Designing a nanobody against a bacterial ArsR-type domain

Target, a bacterial HTH arsR-type domain-containing protein: MSLVSDDQLERAASIFRAAGDVSRLKLLHRLSDGEWCVTELAEAAGVGLSTVSQQLRLLRAERIVARRRAGKHIFYSLADAHVSDLIHSAIEHAAEPHSHDRHDDTDGA

Starting nanobody, numbered sequentially along the chain: DVQLQESGGGLVQAGGSLRLSCAASGSVSDFVSMGWWRQAPGKEREFVARIIGAKTPQLADSVKGRFTISIDSAENTLALQMNRLKPEDTAVYYCFAALDRIYWGQGTQVTVSS

Predicted complex (target, then binder):
């Protein structure tokens, strides 16, 4: 596909910046298991409700998370399968073994 | 003010079963969710299972196929049936209920010996 514009790349970069934080990645990892309410997310992250709400607002503005109302309660989830795959791939890649001996010196691996 | 009380913990051999119960002072059907977290010595708390809106169960991958979560409306309790227990399931299990905040029980010890 040769139709990737600078605007698309800038939007992708914005998504990575929004997700590129350990606190927000903890939320996104939790959300990969389904829908969660803000009180559950705050408890899991060990932070206050206002902090999690601010993080969710930022992630929602970037369309990384979605919000759904069920009765008087609000649930958050990852926005779609593309986001879910992105988060999953990043976390799995981070857990992969070090490139064993491709370095002959500088990285000290 | 919601009060939660766990029961059913204990010592069991690997491969065995235990059933945890959580009695709630409010109606179990009124919570956003109820469930269980656990904490092993020297480790962070981890999600085990929850039931959403008194209807939809969700279990952590590490316990799927071995644990079952349910609500007993007649007893107004949450239950966690734990089968094929492993030593790594050893932890204090905390019942929770989510509403305007998370309400926690005091915890019940589950010890699985090899």
């Amino acid at each position: 596909m040769s139709l990737v514009s600078d605007d698309q790349l800038e939007r992708a970069a914005s998504i990575f910046r929004a997700a590129g934080d350990v606190s927000r990645l903890k939320l996104l990892h939790r959300l990969s298991d389904g829908e969660w309410c803000v009180t559950e997310l705050a408890e899991a992250a060990g932070v206050g409700l206002s902090t999690v709400s601010q993080q969710l607002r930022l992630l929602r503005a970037e369309r990384i998370v979605a919000r759904r109302r069920a009765g008087k309660h609000i649930f958050y989830s990852l926005a779609d399968a593309h986001v879910s795959d992105l988060i999953h791939s990043a976390i799995e890649h981070a857990a992969e073994p070090h490139s064993h001996d491709r370095h002959d010196d500088t990285d000290g691996a | 003010d919601v009060q939660l009380q766990e029961s059913g913990g204990g010592l069991v051999q690997a491969g065995g079963s235990l059933r945890l119960s959580c009695a709630a002072s409010g109606s179990v059907s009124d919570f956003v969710s109820m469930g269980w977290w656990r904490q092993a010595p020297g480790k962070e708390r981890e999600f085990v299972a929850r039931i959403i809106g008194a209807k939809t169960p969700q279990l952590a991958d590490s316990v799927k196929g071995r644990f079952t979560i349910s609500i007993d409306s007649a007893e107004n309790t949450l239950a966690l049936q734990m089968n094929r227990l492993k030593p790594e399931d050893t932890a204090v299990y905390y019942c929770f209920a989510a509403l305007d905040r998370i309400y926690w029980g005091q915890g019940t010890q589950v010890t699985v010996s090899s």

All structures and binding effects here are predicted by computation, not measured in a laboratory.

Round 1. Problem: The binder's Gln58, in CDR2, hydrogen-bonds to the backbone of target Asp33. Is Q58K a good or bad idea for binding? Solution: A bad idea; predicted binding drops, and the starting design remains the incumbent. The variant cannot be placed reliably. A positive charge near an aspartate is apparently not enough, perhaps because flexible lysine holds the backbone bond poorly.

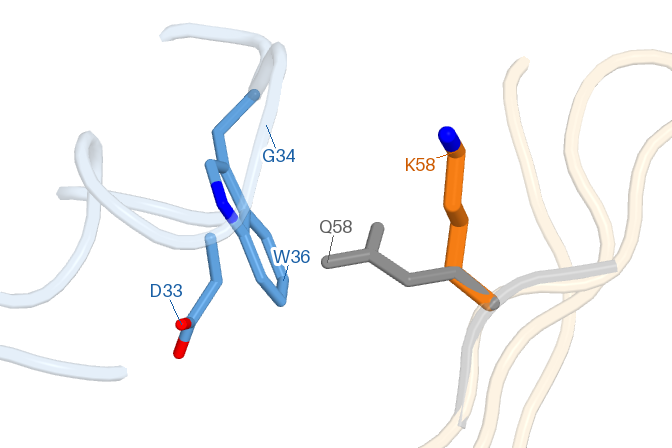
Q58K overlaid on the earlier pose near target Asp33, Gly34 and Trp36, with the old side chain gray, the new one orange and target residues blue. Here and below, any dashes link polar atoms that lie close in one sampled model; the text follows the consensus of the predictions, so the two can differ.

Round 2. Problem: The binder's Arg101, in CDR3, only grazes target Thr39. Can the R101G variant out-bind the incumbent? Solution: No, it is predicted to fall short and is set aside. Its position on the target is uncertain, and so faint an original contact does not explain the loss.

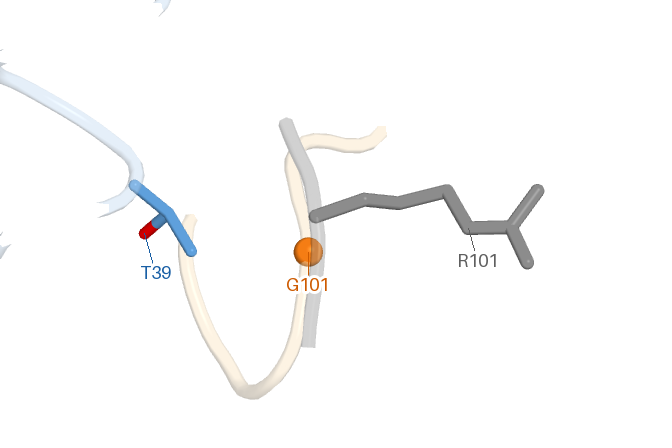
R101G beside target Thr39.

Round 3. Problem: In the binder's CDR3, Phe96 brushes target Glu40 and Arg101 brushes target Thr39. How would you characterise the outcome of F96R with R101K? Solution: Impaired binding is predicted, so the incumbent stays. No dependable pose emerges. Replacing an aromatic ring with a charge might unsettle the base of the loop, but neither mutation can be singled out.

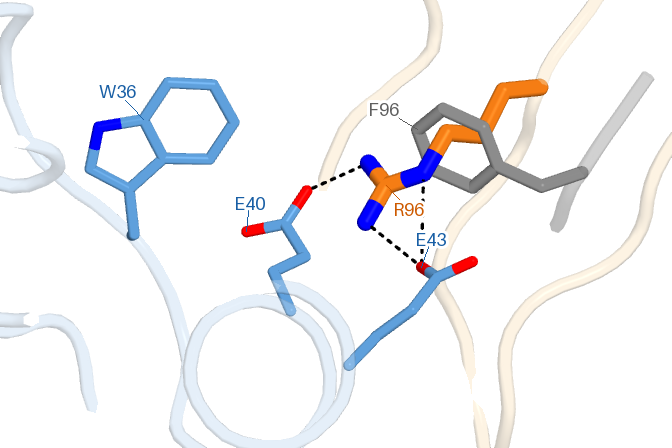
F96R with target Trp36, Glu40 and Glu43.

Round 4. Problem: The binder's Arg50, in CDR2, forms a salt bridge with target Glu40, packs against it and Trp36, and hydrogen-bonds to the Glu35 backbone. Gain, loss or no change from R50W? Solution: A predicted loss, and the mutation is dropped. The modelled complex is unreliable. Tryptophan offers bulk but no positive charge, so it probably leaves Glu40 without a key partner.

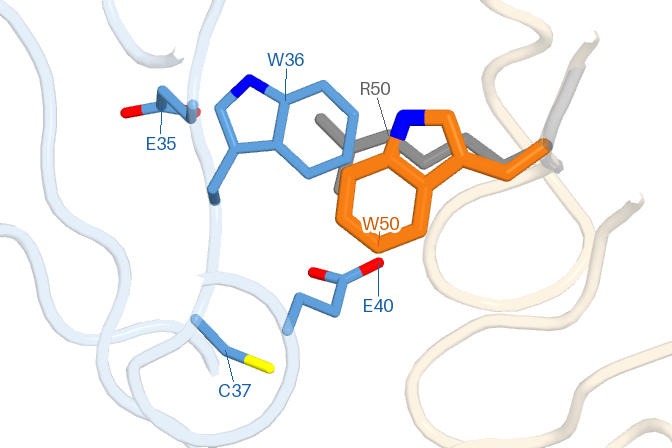
R50W overlaid on the earlier pose near target Glu35, Trp36, Cys37 and Glu40.

Round 5. Problem: The binder's Ile52, in CDR2, rests against target Phe75, while its Arg101 skims target Thr39. Would adopting I52F with R101K improve on the incumbent? Solution: No, it is a predicted setback, and neither is kept. No trustworthy arrangement is found. A larger ring might crowd Phe75, although R101K, present in both this pair and round 3, could equally be responsible.

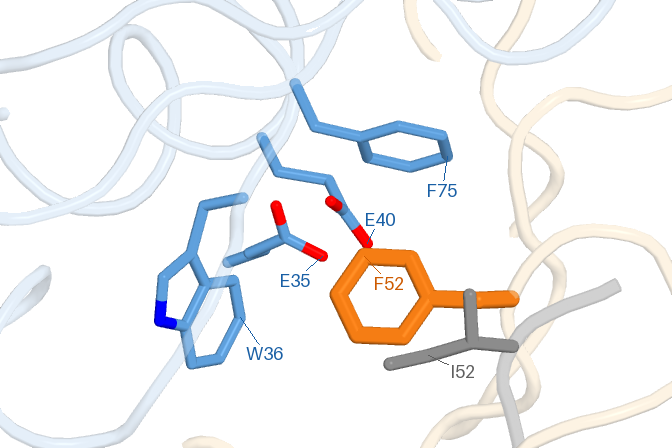
I52F with target Glu35, Trp36, Glu40 and Phe75.

Round 6. Problem: The binder's Val32, in CDR1, packs against target Cys37, His73 and Phe75, while its Gly53, in CDR2, makes no lasting contact. Is V32N with G53M a good or bad idea? Solution: A good idea; predicted affinity rises sharply, and the pair enters the incumbent. Asn32 still touches Cys37 and Phe75 and now hydrogen-bonds to His73. Met53 lies against target Ala70, His73 and Phe75. Its pliable, nonpolar side chain plausibly covers strand surface that glycine left bare, while asparagine satisfies the polar histidine. Either or both could account for the gain.

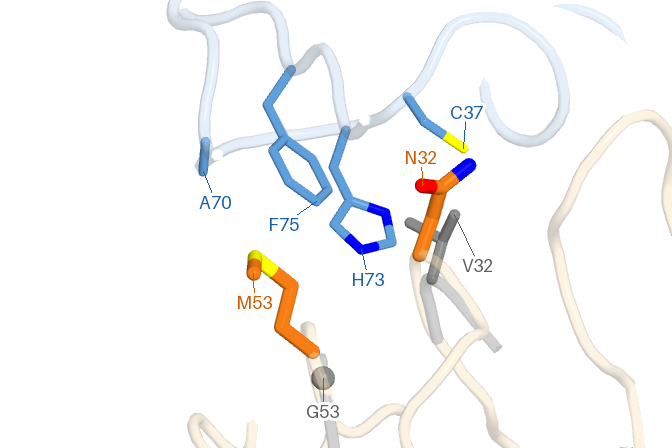
V32N and G53M with target Cys37, Ala70, His73 and Phe75.

Round 7. Problem: The binder's Gln58 now packs against target Asp33 as well as bonding to its backbone. Can Q58H out-bind the incumbent? Solution: Yes, by prediction it can, and it becomes the incumbent. His58 retains the backbone bond, adds a hydrogen bond to the Asp33 side chain, and packs against both Asp33 and target Trp36. The binder's Arg50 stops packing against target Glu40 but keeps its salt bridge. A compact ring that both bonds and packs seems to suit this loop better than glutamine or lysine.

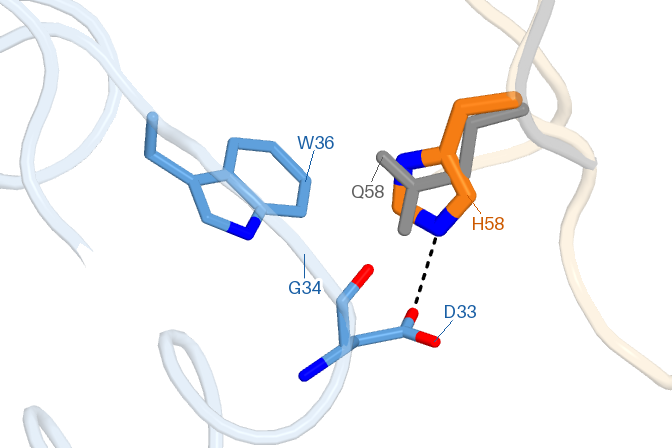
Q58H with target Asp33, Gly34 and Trp36.

Round 8. Problem: The binder's Ser33, in CDR1, hydrogen-bonds to target Glu40. How would you characterise the outcome of S33G? Solution: Severely impaired binding is predicted, so serine stays. Gly33 makes no persistent contact, and the binder's His58 trades its packing on target Trp36 for Gly34. The likely cost is the missing hydroxyl, a small hydrogen-bond donor well matched to a carboxylate.

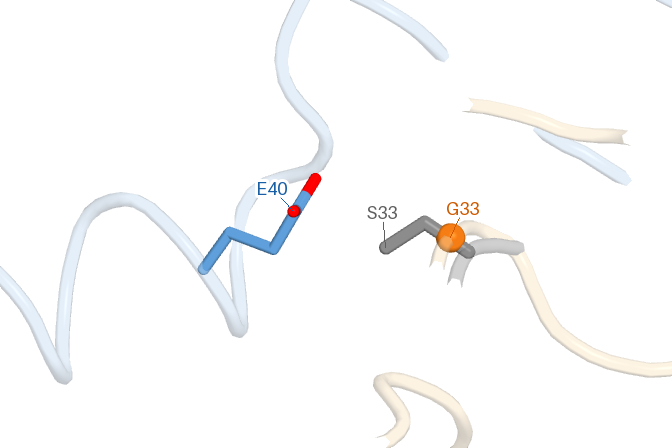
S33G beside target Glu40.

Round 9. Problem: The binder's Arg50 engages target Glu35, Trp36 and Glu40, and its Leu99, in CDR3, makes a backbone hydrogen bond to target Thr39. Gain, loss or no change from R50V with L99S? Solution: A large predicted loss, leaving the incumbent in place. The variant has no convincing pose. Valine cannot form the salt bridge, whereas serine could in principle keep a backbone bond. That makes R50V the likelier cause, though the two are not separated.

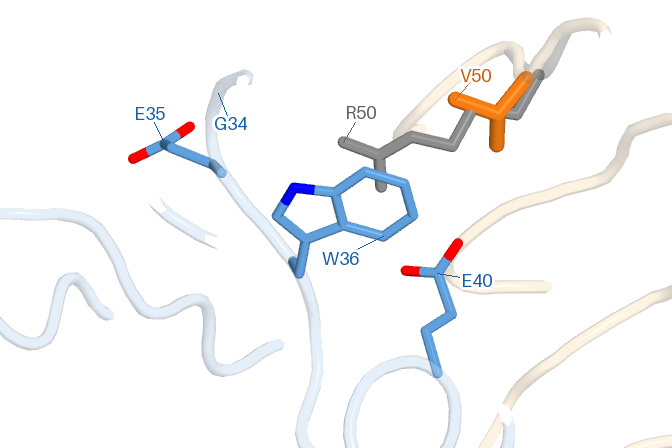
R50V overlaid on the earlier pose near target Gly34, Glu35, Trp36 and Glu40.

Round 10. Problem: In CDR1, the binder's Asp30 forms a salt bridge with target Lys72, and its Asn32 bonds to target His73 while touching Cys37 and Phe75. Would adopting D30N with N32Y improve on the incumbent? Solution: No, it is a major predicted setback and is discarded. Neutral Asn30 only grazes Lys72 and His73. Tyr32 packs against Cys37 and His73 but loses the hydrogen bond and the Phe75 contact. Removing the charge and enlarging the side chain could each contribute.

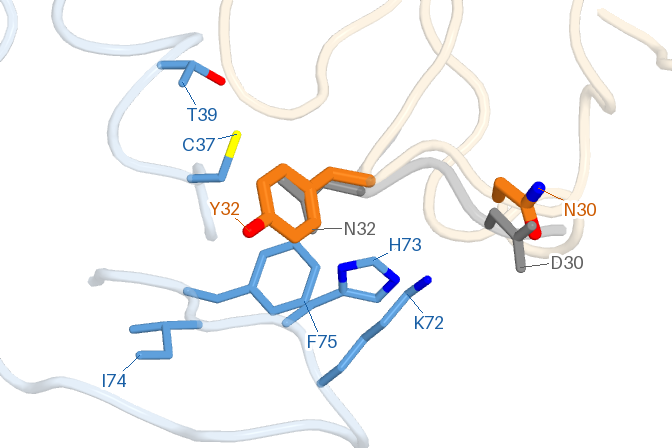
D30N and N32Y with target Cys37, Thr39, Lys72, His73, Ile74 and Phe75.

Round 11. Problem: The binder's Ile102, in CDR3, sits against target Thr39, Glu40 and Glu43. Is I102F a good or bad idea? Solution: A good idea; computed affinity rises, and Phe102 joins the incumbent. It packs against Glu40 and Glu43, giving up Thr39, while the binder's framework Trp104 gains a hydrogen bond to Glu43. The broad nonpolar ring may cover the glutamates' hydrocarbon stems well and help position Glu43 for that bond.

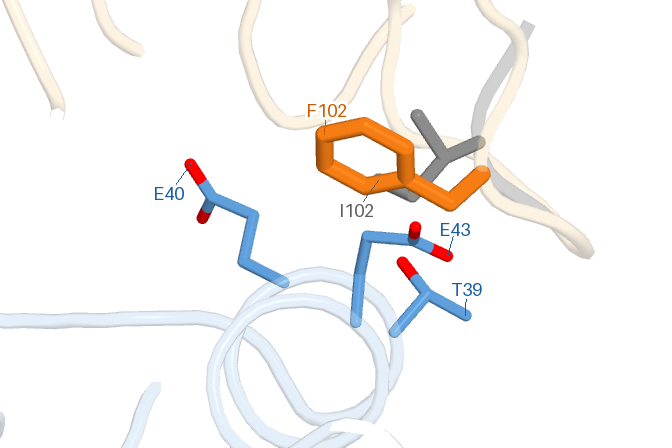
I102F with target Thr39, Glu40 and Glu43.

Round 12. Problem: The binder's Arg50 still bonds to the backbone of target Glu35, packs against Trp36 and pairs with Glu40. Can R50P out-bind the incumbent? Solution: No, it is predicted to fall far short and is not kept. The nanobody sits differently, with Pro50 only skimming target Thr39 and Glu43. Proline supplies neither charge nor a hydrogen-bond donor, and may also distort the binder's strand.

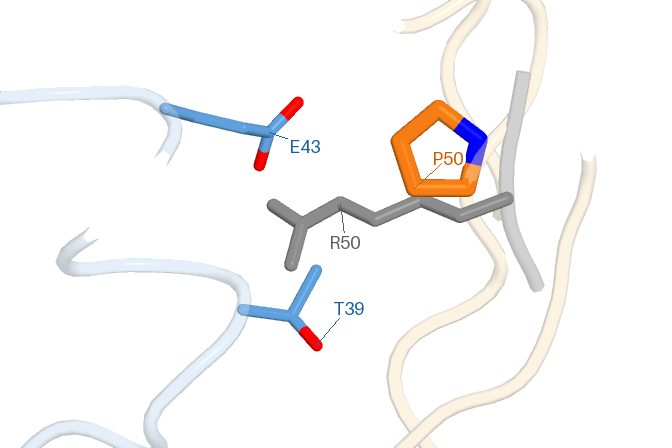
R50P near target Thr39 and Glu43, with the old binder overlaid on the variant's pose.

Round 13. Problem: Take the same binder Arg50, with its contacts to target Glu35, Trp36 and Glu40. How would you characterise the outcome of R50Y? Solution: Predicted binding is greatly impaired, and the incumbent stands. The variant cannot be positioned with confidence. Tyrosine can pack and donate a hydrogen bond, so the result suggests that arginine's charge and shape matter.

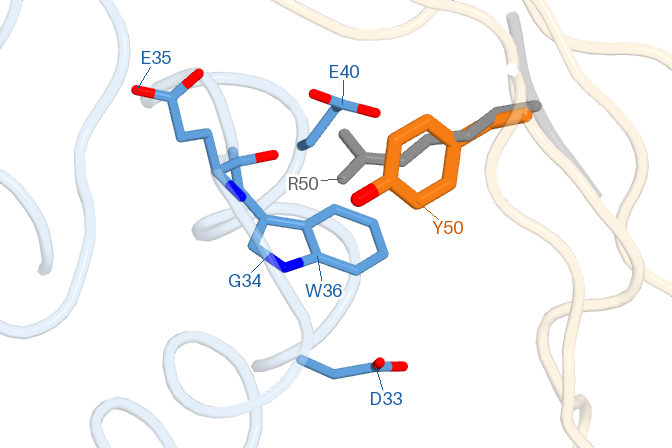
R50Y overlaid on the earlier pose near target Asp33, Gly34, Glu35, Trp36 and Glu40.

Round 14. Problem: The binder's Phe102 lies against target Glu40 and Glu43. Gain, loss or no change from F102H? Solution: A steep predicted loss, so phenylalanine stays. His102 packs against the same glutamates, so the contacts alone do not explain it. Since isoleucine also serves here, the position may need nonpolar surface that the more polar histidine lacks.

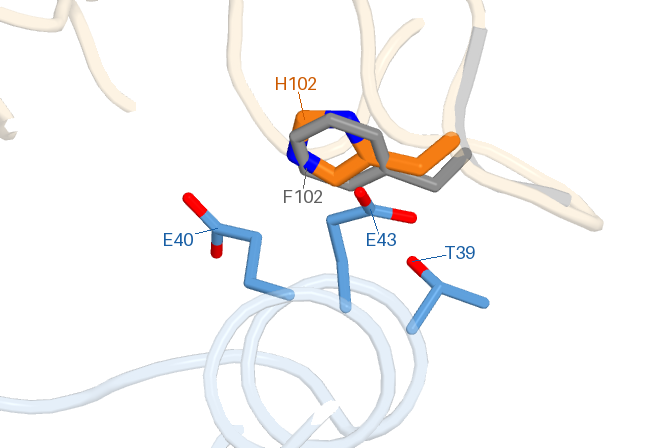
F102H with target Thr39, Glu40 and Glu43.

Round 15. Problem: The binder's Ser33 donates a hydrogen bond to target Glu40. Would adopting S33R improve on the incumbent? Solution: No, a large setback is predicted, and serine is retained. No credible pose results. Arginine complements glutamate in charge but probably cannot fit in serine's space. Taken with S33G, this suggests the site needs a donor, and a small one.

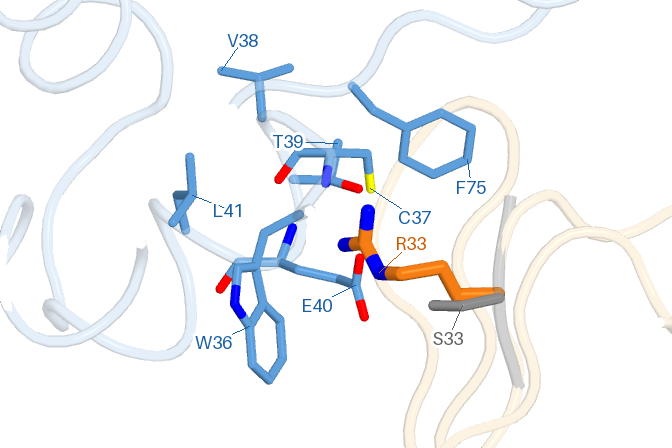
S33R overlaid on the earlier pose near target Trp36, Cys37, Val38, Thr39, Glu40, Leu41 and Phe75.

Round 16. Problem: The binder's Arg50 holds target Glu35, Trp36 and Glu40, while its Arg101 lightly touches target Thr39. Is R50W with R101N a good or bad idea? Solution: A bad idea; predicted binding drops heavily, and the incumbent stays. The nanobody takes another pose, with Trp50 against target Thr39 and Glu43 and Asn101 making no stable contact. Losing the salt bridge probably contributes, as R50W alone suggests in round 4, but the share due to R101N is unknown.

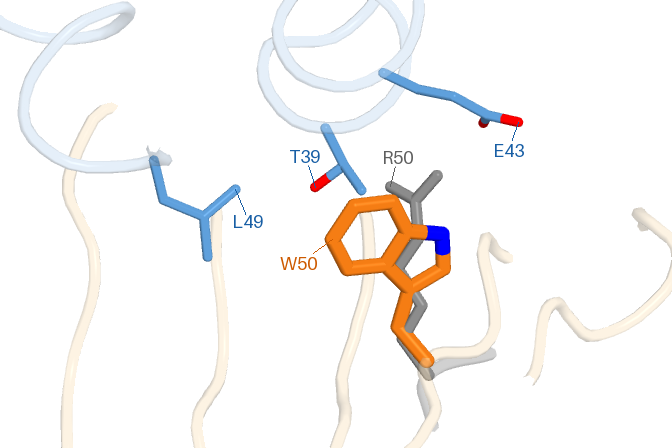
R50W near target Thr39, Glu43 and Leu49, with the old binder overlaid on the variant's pose.

The best design overall comes from round 11 and carries V32N, G53M, Q58H and I102F. Its interface is modelled with confidence, and its predicted binding far exceeds that of the starting design.

Final nanobody: DVQLQESGGGLVQAGGSLRLSCAASGSVSDFNSMGWWRQAPGKEREFVARIIMAKTPHLADSVKGRFTISIDSAENTLALQMNRLKPEDTAVYYCFAALDRFYWGQGTQVTVSS

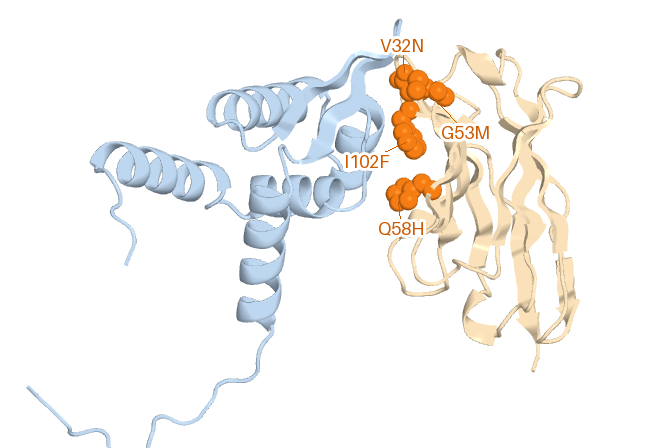
The final complex, with the target pale blue, the binder pale orange and the side chains that differ from the start as orange spheres.

The predictions favor a binder built around target Glu40, with Arg50 supplying a salt bridge and Ser33 a small hydrogen-bond donor. On the helix bearing Glu40 and Glu43, they favor a nonpolar aromatic ring at binder position 102, beside Trp104. On the target loop holding Asp33 and Trp36, they favor histidine at binder position 58. Around target Ala70, His73 and Phe75, the preferred combination is the binder's small polar Asn32 with nonpolar Ile52 and Met53, while its Asp30 pairs with target Lys72, although these positions are changed only in pairs.

The predictions argue against replacing the binder's Arg50, shrinking or greatly enlarging Ser33, putting polar histidine at 102, or disturbing Arg101 despite its faint contact. Although the target surface is acidic, adding positive charge at binder position 33 or 58 lowers predicted binding, so charge appears to help only where the side chain also fits.